# Designing a minibinder against a RelE/ParE family toxin

The target is a bacterial RelE/ParE family toxin from a type II toxin-antitoxin system.

Target sequence: MKPLKFVGNSLNDLKSFPKPAQKEAGHQLNKVQEGKDPSDWKPMKTIGTGVREIRIQIRDQYRIIYTASFTDAVYVLHAFLKKTQKTTKRDLDTASQRLKAVQKTRGENDGNY

Starting binder: MSEKERLEELAERLEKAIDRLQESGDGEEDISKVINLYFQVFGYIDEDDEEAKEELIKIVEEALE

Predicted starting complex, target first:
Amino acid sequence: MKPLKFVGNSLNDLKSFPKPAQKEAGHQLNKVQEGKDPSDWKPMKTIGTGVREIRIQIRDQYRIIYTASFTDAVYVLHAFLKKTQKTTKRDLDTASQRLKAVQKTRGENDGNY
Amino acid sequence: MSEKERLEELAERLEKAIDRLQESGDGEEDISKVINLYFQVFGYIDEDDEEAKEELIKIVEEALE
């Protein structure tokens, strides 16, 4: 089972959810750690290949951006409350910047996959 | 106490441990283990696999010592 790695401030992003939403997030992330798909998800090709959005409805709309494309871990890139029907540019940019940080770190520290 | 209730209690303890580690500003790797256990507990809390829950309880209790 792959470990979770929280990139940048994404842990604090996720901890900001109400507890019921954090509980559901843990359930869905655990499925991803086992190599399964979340119950409700969407590809996020704008951010990068293999990047997905977990969709959680607990009174409000919550989103978790992650990638499981790397062999060493499931990387959590962002978590946020969706206040509108569109994911904001700020949220997309945040996830994109954190993905780039993961890719840079892996290029520096792990030459074999 | 049921395994579900025990896991709920352990999740609260893990959350407090995460908060303490974030406030101290100490080692990113120490907090990573506690974070993974916290969300792993949520993954099993409603599962029917009693053996997996019992194993997780032991792991979390050991980590919180």
């Amino acid at each position: 089972m792959k470990p979770l790695k929280f990139v940048g401030n994404s842990l604090n992003d996720l901890k900001s959810f109400p507890k019921p939403a954090q509980k559901e997030a843990g359930h869905q992330l655990n499925k991803v750690q086992e190599g399964k798909d979340p119950s409700d998800w969407k590809p996020m090709k704008t951010i990068g290949t293999g990047v997905r959005e977990i969709r959680i409805q607990i009174r409000d709309q919550y989103r978790i951006i992650y990638t499981a494309s790397f062999t060493d871990a499931v990387y959590v890139l962002h978590a946020f409350l969706k206040k509108t029907q569109k994911t904001t540019k700020r949220d997309l940019d945040t996830a994109s910047q954190r993905l780039k940080a993961v890719q840079k770190t892996r290029g520096e520290n792990d030459g074999n996959y | 106490m049921s395994e579900k209730e025990r896991l709920e209690e352990l999740a609260e303890r893990l959350e407090k441990a995460i908060d303490r580690l974030q406030e101290s500003g100490d080692g990113e790797e120490d907090i990573s283990k506690v974070i993974n256990l916290y969300f792993q507990v949520f993954g099993y809390i409603d599962e029917d696999d009693e053996e997996a829950k019992e194993e997780l309880i032991k792991i979390v209790e050991e980590a919180l010592e």

Every structure and effect here is predicted, and none comes from a binding measurement.

## F39->L

Can leucine replace phenylalanine in the binder's second helix? Predicted binding is sharply reduced. F39 lies against target L4, F6, L11, L14 and G26, and with leucine the complex cannot be modelled reliably. This mostly hydrophobic patch probably needs the larger ring.

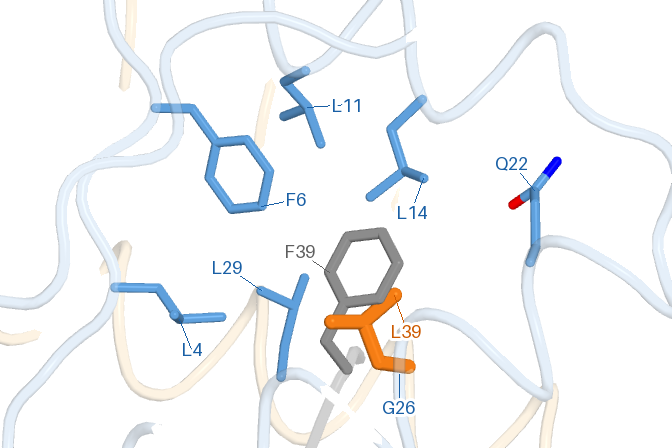
F39->L near target L4, F6, L11 and L14, with the old side chain gray, the new one orange and target residues blue. Dashes in these pictures mark polar contacts in a single prediction; the text counts only contacts that most of the models share.

## E47->N

What does removing a loop charge do? Predicted binding is essentially unchanged. E47 only grazes target H27 and asparagine finds no lasting partner, so little seems at stake. The starting design remains the current lead.

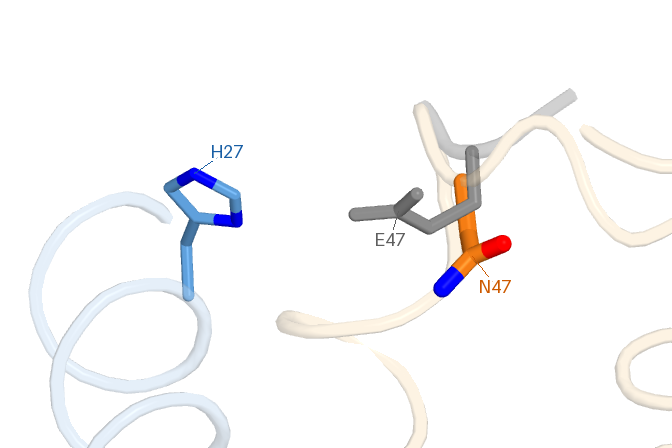
E47->N beside target H27.

## Y38->I + F39->N + F42->H

What if three aromatics on helix 2 change together? The candidate ranks far worse, with no dependable placement. Originally, Y38 hydrogen-bonds to target Q22, and F42 rests on target Q22 and K23. Putting polar asparagine in F39's greasy patch is a plausible cause, though the mutations cannot be separated.

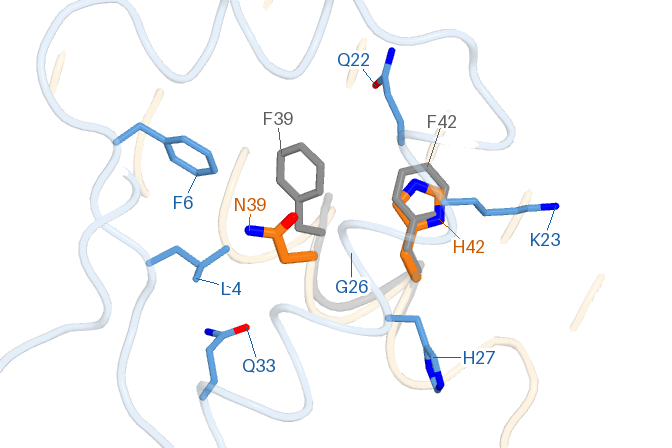
F39->N and F42->H, laid onto the earlier design's pose, near target L4, F6, Q22 and K23.

## I18->V + I35->R + F42->Y

How does a change across both helices fare? Predicted binding is greatly reduced, and the binder's placement becomes uncertain. I18 on helix 1 ordinarily leans on target K15, and I35 on helix 2 covers target F6 and L11. Charged arginine may suit that nonpolar spot poorly, but the smaller valine or tyrosine's added hydroxyl could also contribute.

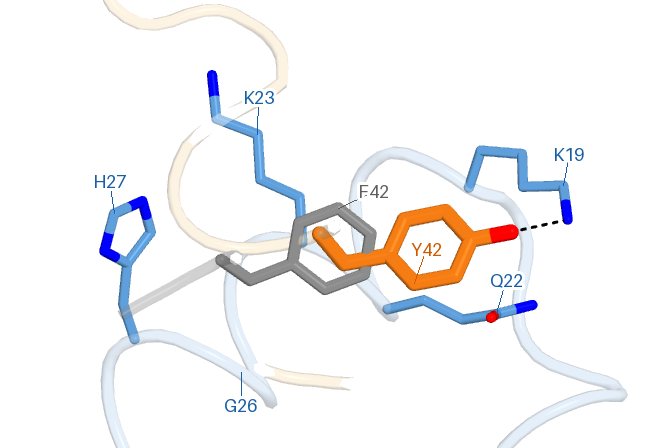
F42->Y near target Q22, K23 and H27.

## F42->L

Does leucine suit position 42 on helix 2? It does: predicted binding is greatly improved, and this becomes the current lead. Leucine keeps the ring's contacts with target Q22 and K23, while binder F39 loses touch with target G26. The contacts do not explain the gain, though leucine may fit better against those side chains' carbon stems.

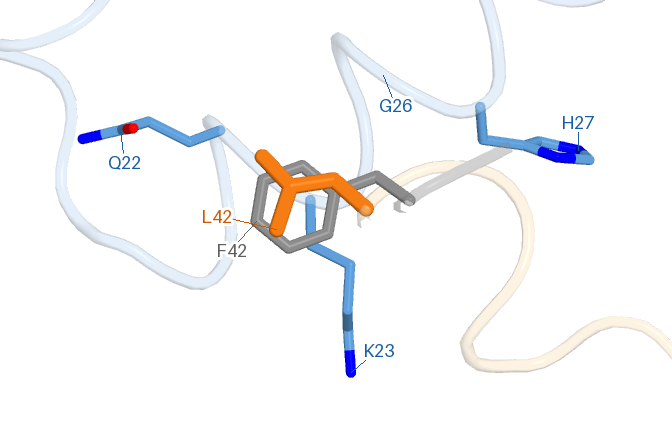
F42->L beside target Q22 and K23.

## N36->H

Can histidine stand in for this helix 2 asparagine? The candidate ranks much worse. N36 sits against target P3 and L4 and hydrogen-bonds to the L4 backbone. Histidine instead touches target M1 and bonds to Q33, apparently a poor trade for gripping the exposed strand.

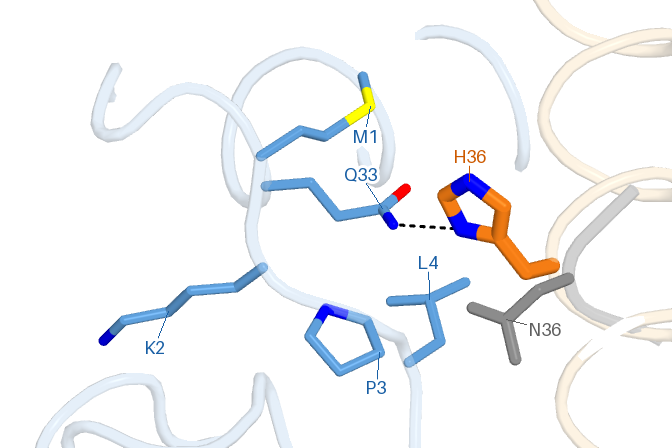
N36->H near target M1, P3, L4 and Q33.

## I35->V + Q40->E + L42->Q

What follows from a smaller residue and two more polar ones on helix 2? Predicted binding is heavily reduced. The binder shifts: V35 still meets target F6 and L11, but E40 loses a backbone hydrogen bond with target N30, and Q42 moves to target K19. Binder N36 also loses its bond to target L4, and binder E15 its salt bridge to K19. No single mutation can be blamed.

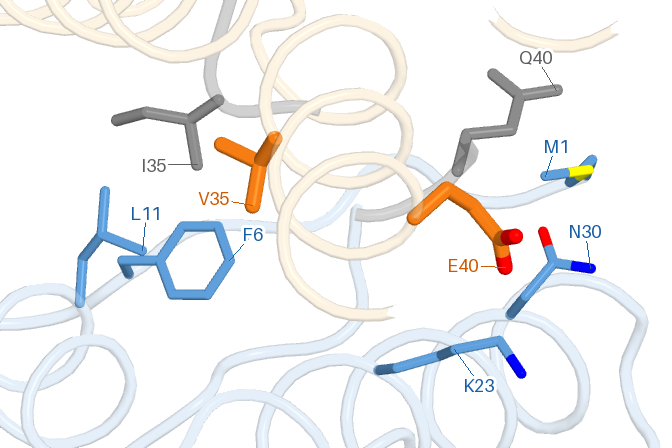
I35->V and Q40->E near target F6, L11, K23 and N30.

## S32->E

What does glutamate do early in helix 2? Predicted binding is improved, making this the current lead. Serine brushes target L4, whereas glutamate just reaches target K5. The contact is light, but attraction between opposite charges could explain the gain.

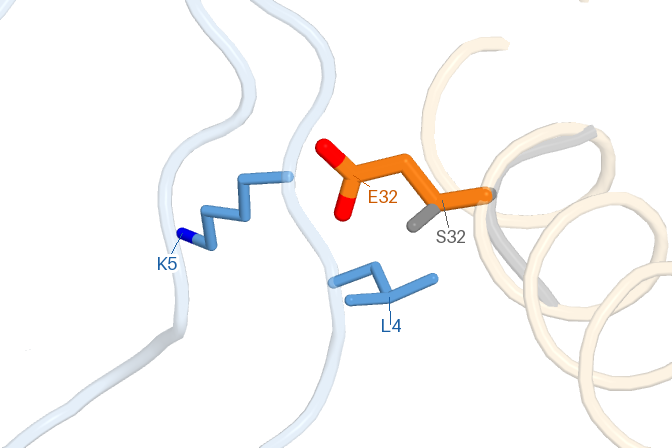
S32->E beside target L4 and K5.

## N36->D

Is aspartate close enough to asparagine? No, it ranks far worse. D36 still hydrogen-bonds to the target's L4 backbone and adds a bond to Q33, but loses the snug contact with P3 and L4. A backbone bond alone seems insufficient, and charge may be costly in this sheltered spot.

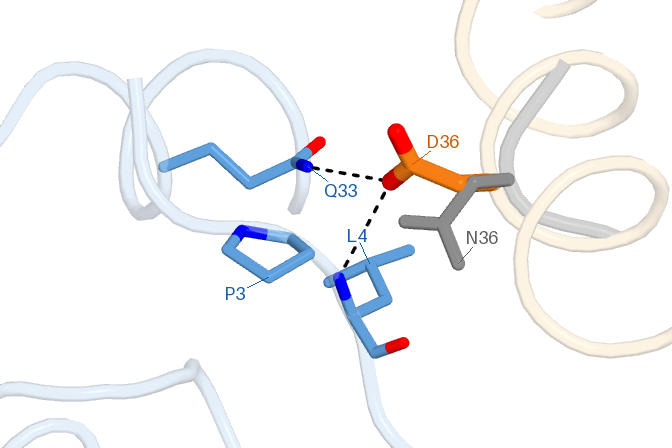
N36->D near target P3, L4 and Q33.

## Q40->K + L42->A + I45->V

How do a lysine and two shorter side chains fare late in helix 2? Predicted binding is strongly reduced. Q40's contacts with target M1 and N30, L42's with target Q22 and K23, and I45's with K23 all fade to glancing ones. Binder F39 also leaves target L4, suggesting a generally looser fit.

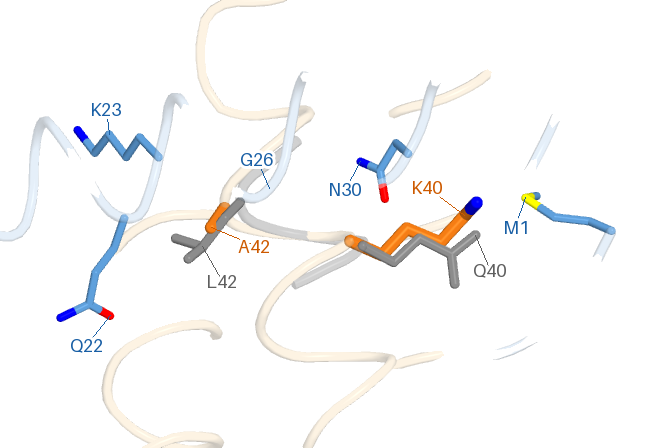
L42->A and Q40->K near target M1, Q22, K23 and N30.

## L42->A

What about that alanine alone? It ranks worse, though less severely than the triple mutation. Alanine keeps target K23 but loses target Q22, while binder F39 trades target L4 and L11 for G26. A methyl group is probably too small to fill leucine's place.

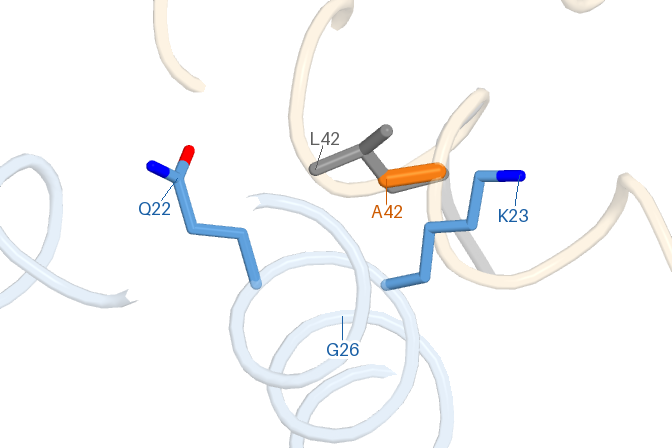
L42->A beside target Q22 and K23.

## E15->Y

Does helix 1 need a charge here? Predicted binding is about the same, and the current lead stands. E15's salt bridges to target K15 and K19 give way to tyrosine lying against both. Binder E12 now pairs with K19 and binder Q22 bonds to K15, which may compensate.

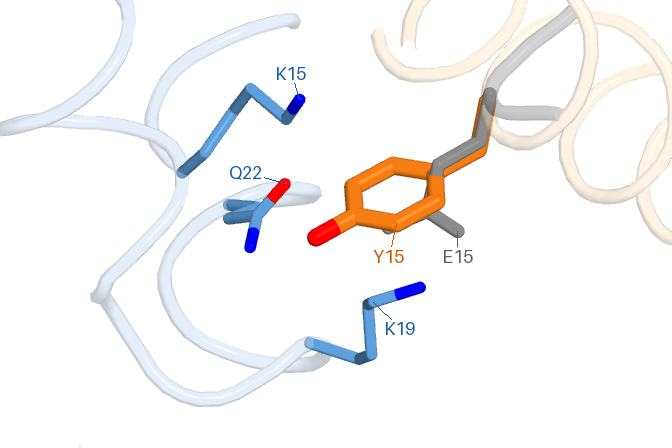
E15->Y beside target K15 and K19.

## L42->S

Would a small polar residue serve at 42? Predicted binding is reduced. Serine only skims target Q22 and K23, where leucine sits firmly. As with alanine, too little nonpolar surface is the likely reason.

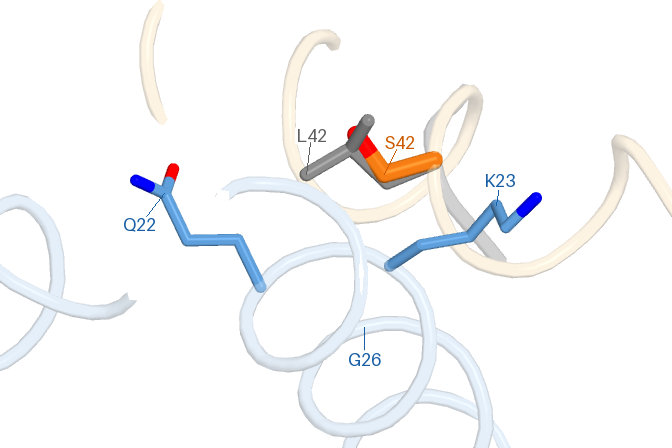
L42->S beside target Q22 and K23.

## I35->A + Y38->K + Y44->K

What do an alanine and two lysines bring to helix 2? The candidate ranks better and becomes the current lead. A35 still meets target F6 and L11, and K38 preserves the hydrogen bond to target Q22. Where Y44 grazed target N30 and E34, K44 forms a salt bridge with E34.

Binder E32 also gains a bond to the target's F6 backbone, though binder F39 trades target L4 and L11 for G26. The new polar contacts may help, but no mutation earns individual credit.

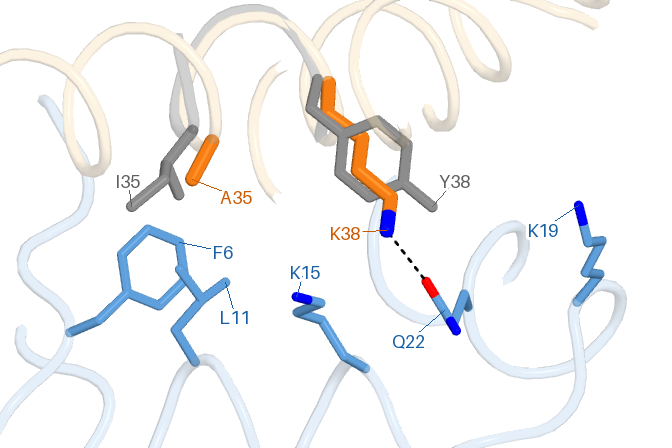
I35->A and Y38->K near target F6, L11 and Q22.

## E15->L + I31->F + N36->V

What happens with more hydrophobic residues on both helices? Predicted binding is drastically reduced, and no trustworthy complex emerges. Leucine cannot make E15's salt bridge to target K19, and phenylalanine adds bulk where I31 brushes target L11. Valine cannot supply N36's side-chain bond to target L4, a likely contributor given the earlier results at 36.

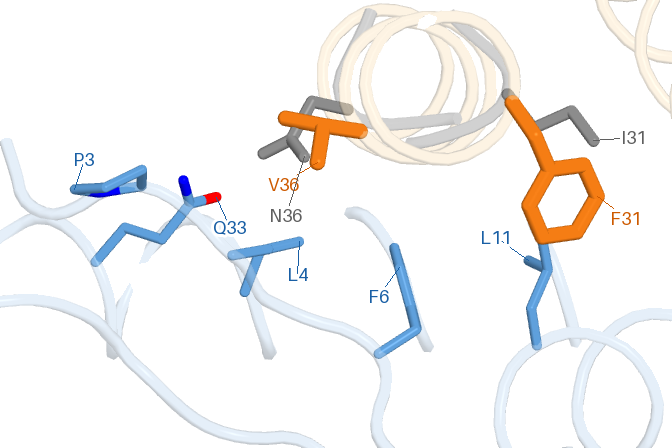
N36->V and I31->F near target L4, F6 and L11.

## E32->K

What does reversing the charge at 32 do? It ranks worse. E32 rests against target K5 and bonds to the F6 backbone, while lysine holds no stable contact. Repulsion from K5 would fit both this result and glutamate's advantage over serine.

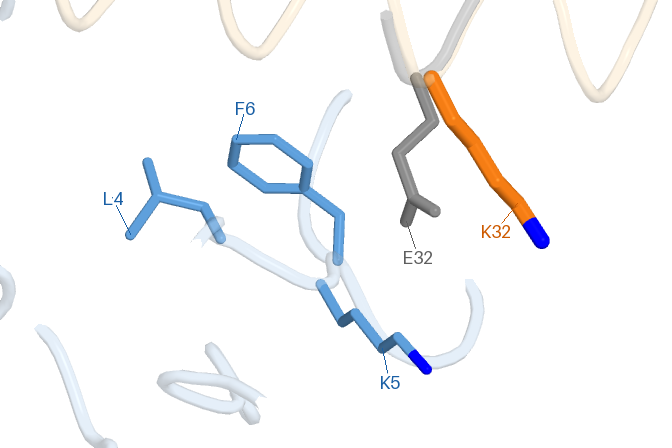
E32->K near target K5 and F6.

## The final design

The best design carries S32->E + I35->A + Y38->K + F42->L + Y44->K. It ranks far better than the start, with a confidently predicted interface.

Final binder: MSEKERLEELAERLEKAIDRLQESGDGEEDIEKVANLKFQVLGKIDEDDEEAKEELIKIVEEALE

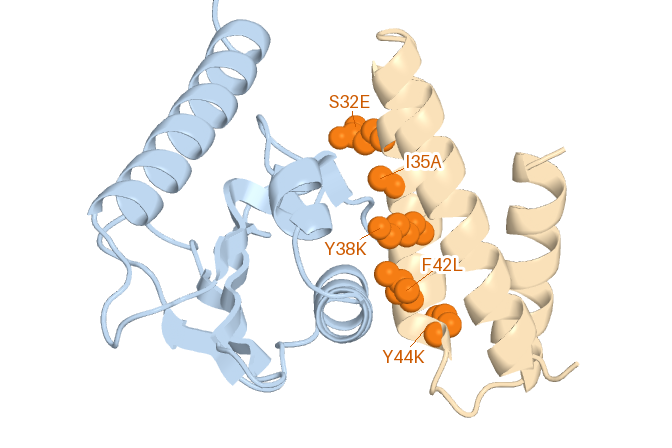
The whole final complex, with the target pale blue, the binder pale orange and side chains that differ from the start as orange spheres.

## What this target wants

The predictions favor an interface centered on helix 2. They call for phenylalanine at 39 against the target's hydrophobic patch around F6 and L14, asparagine at 36 on the target's L4 backbone, and leucine at 42 against target Q22 and K23.

Around that core, they favor glutamate at 32 near target K5 and, as a set, alanine at 35 with lysines at 38 and 44. Helix 1 offers acidic partners for target K15 and K19, although position 15 tolerates tyrosine. Loop position 47 seems to matter little.

The modelled results argue against shrinking F39, replacing N36 even with similar residues, using phenylalanine or very small side chains at 42, and placing a positive charge at 32.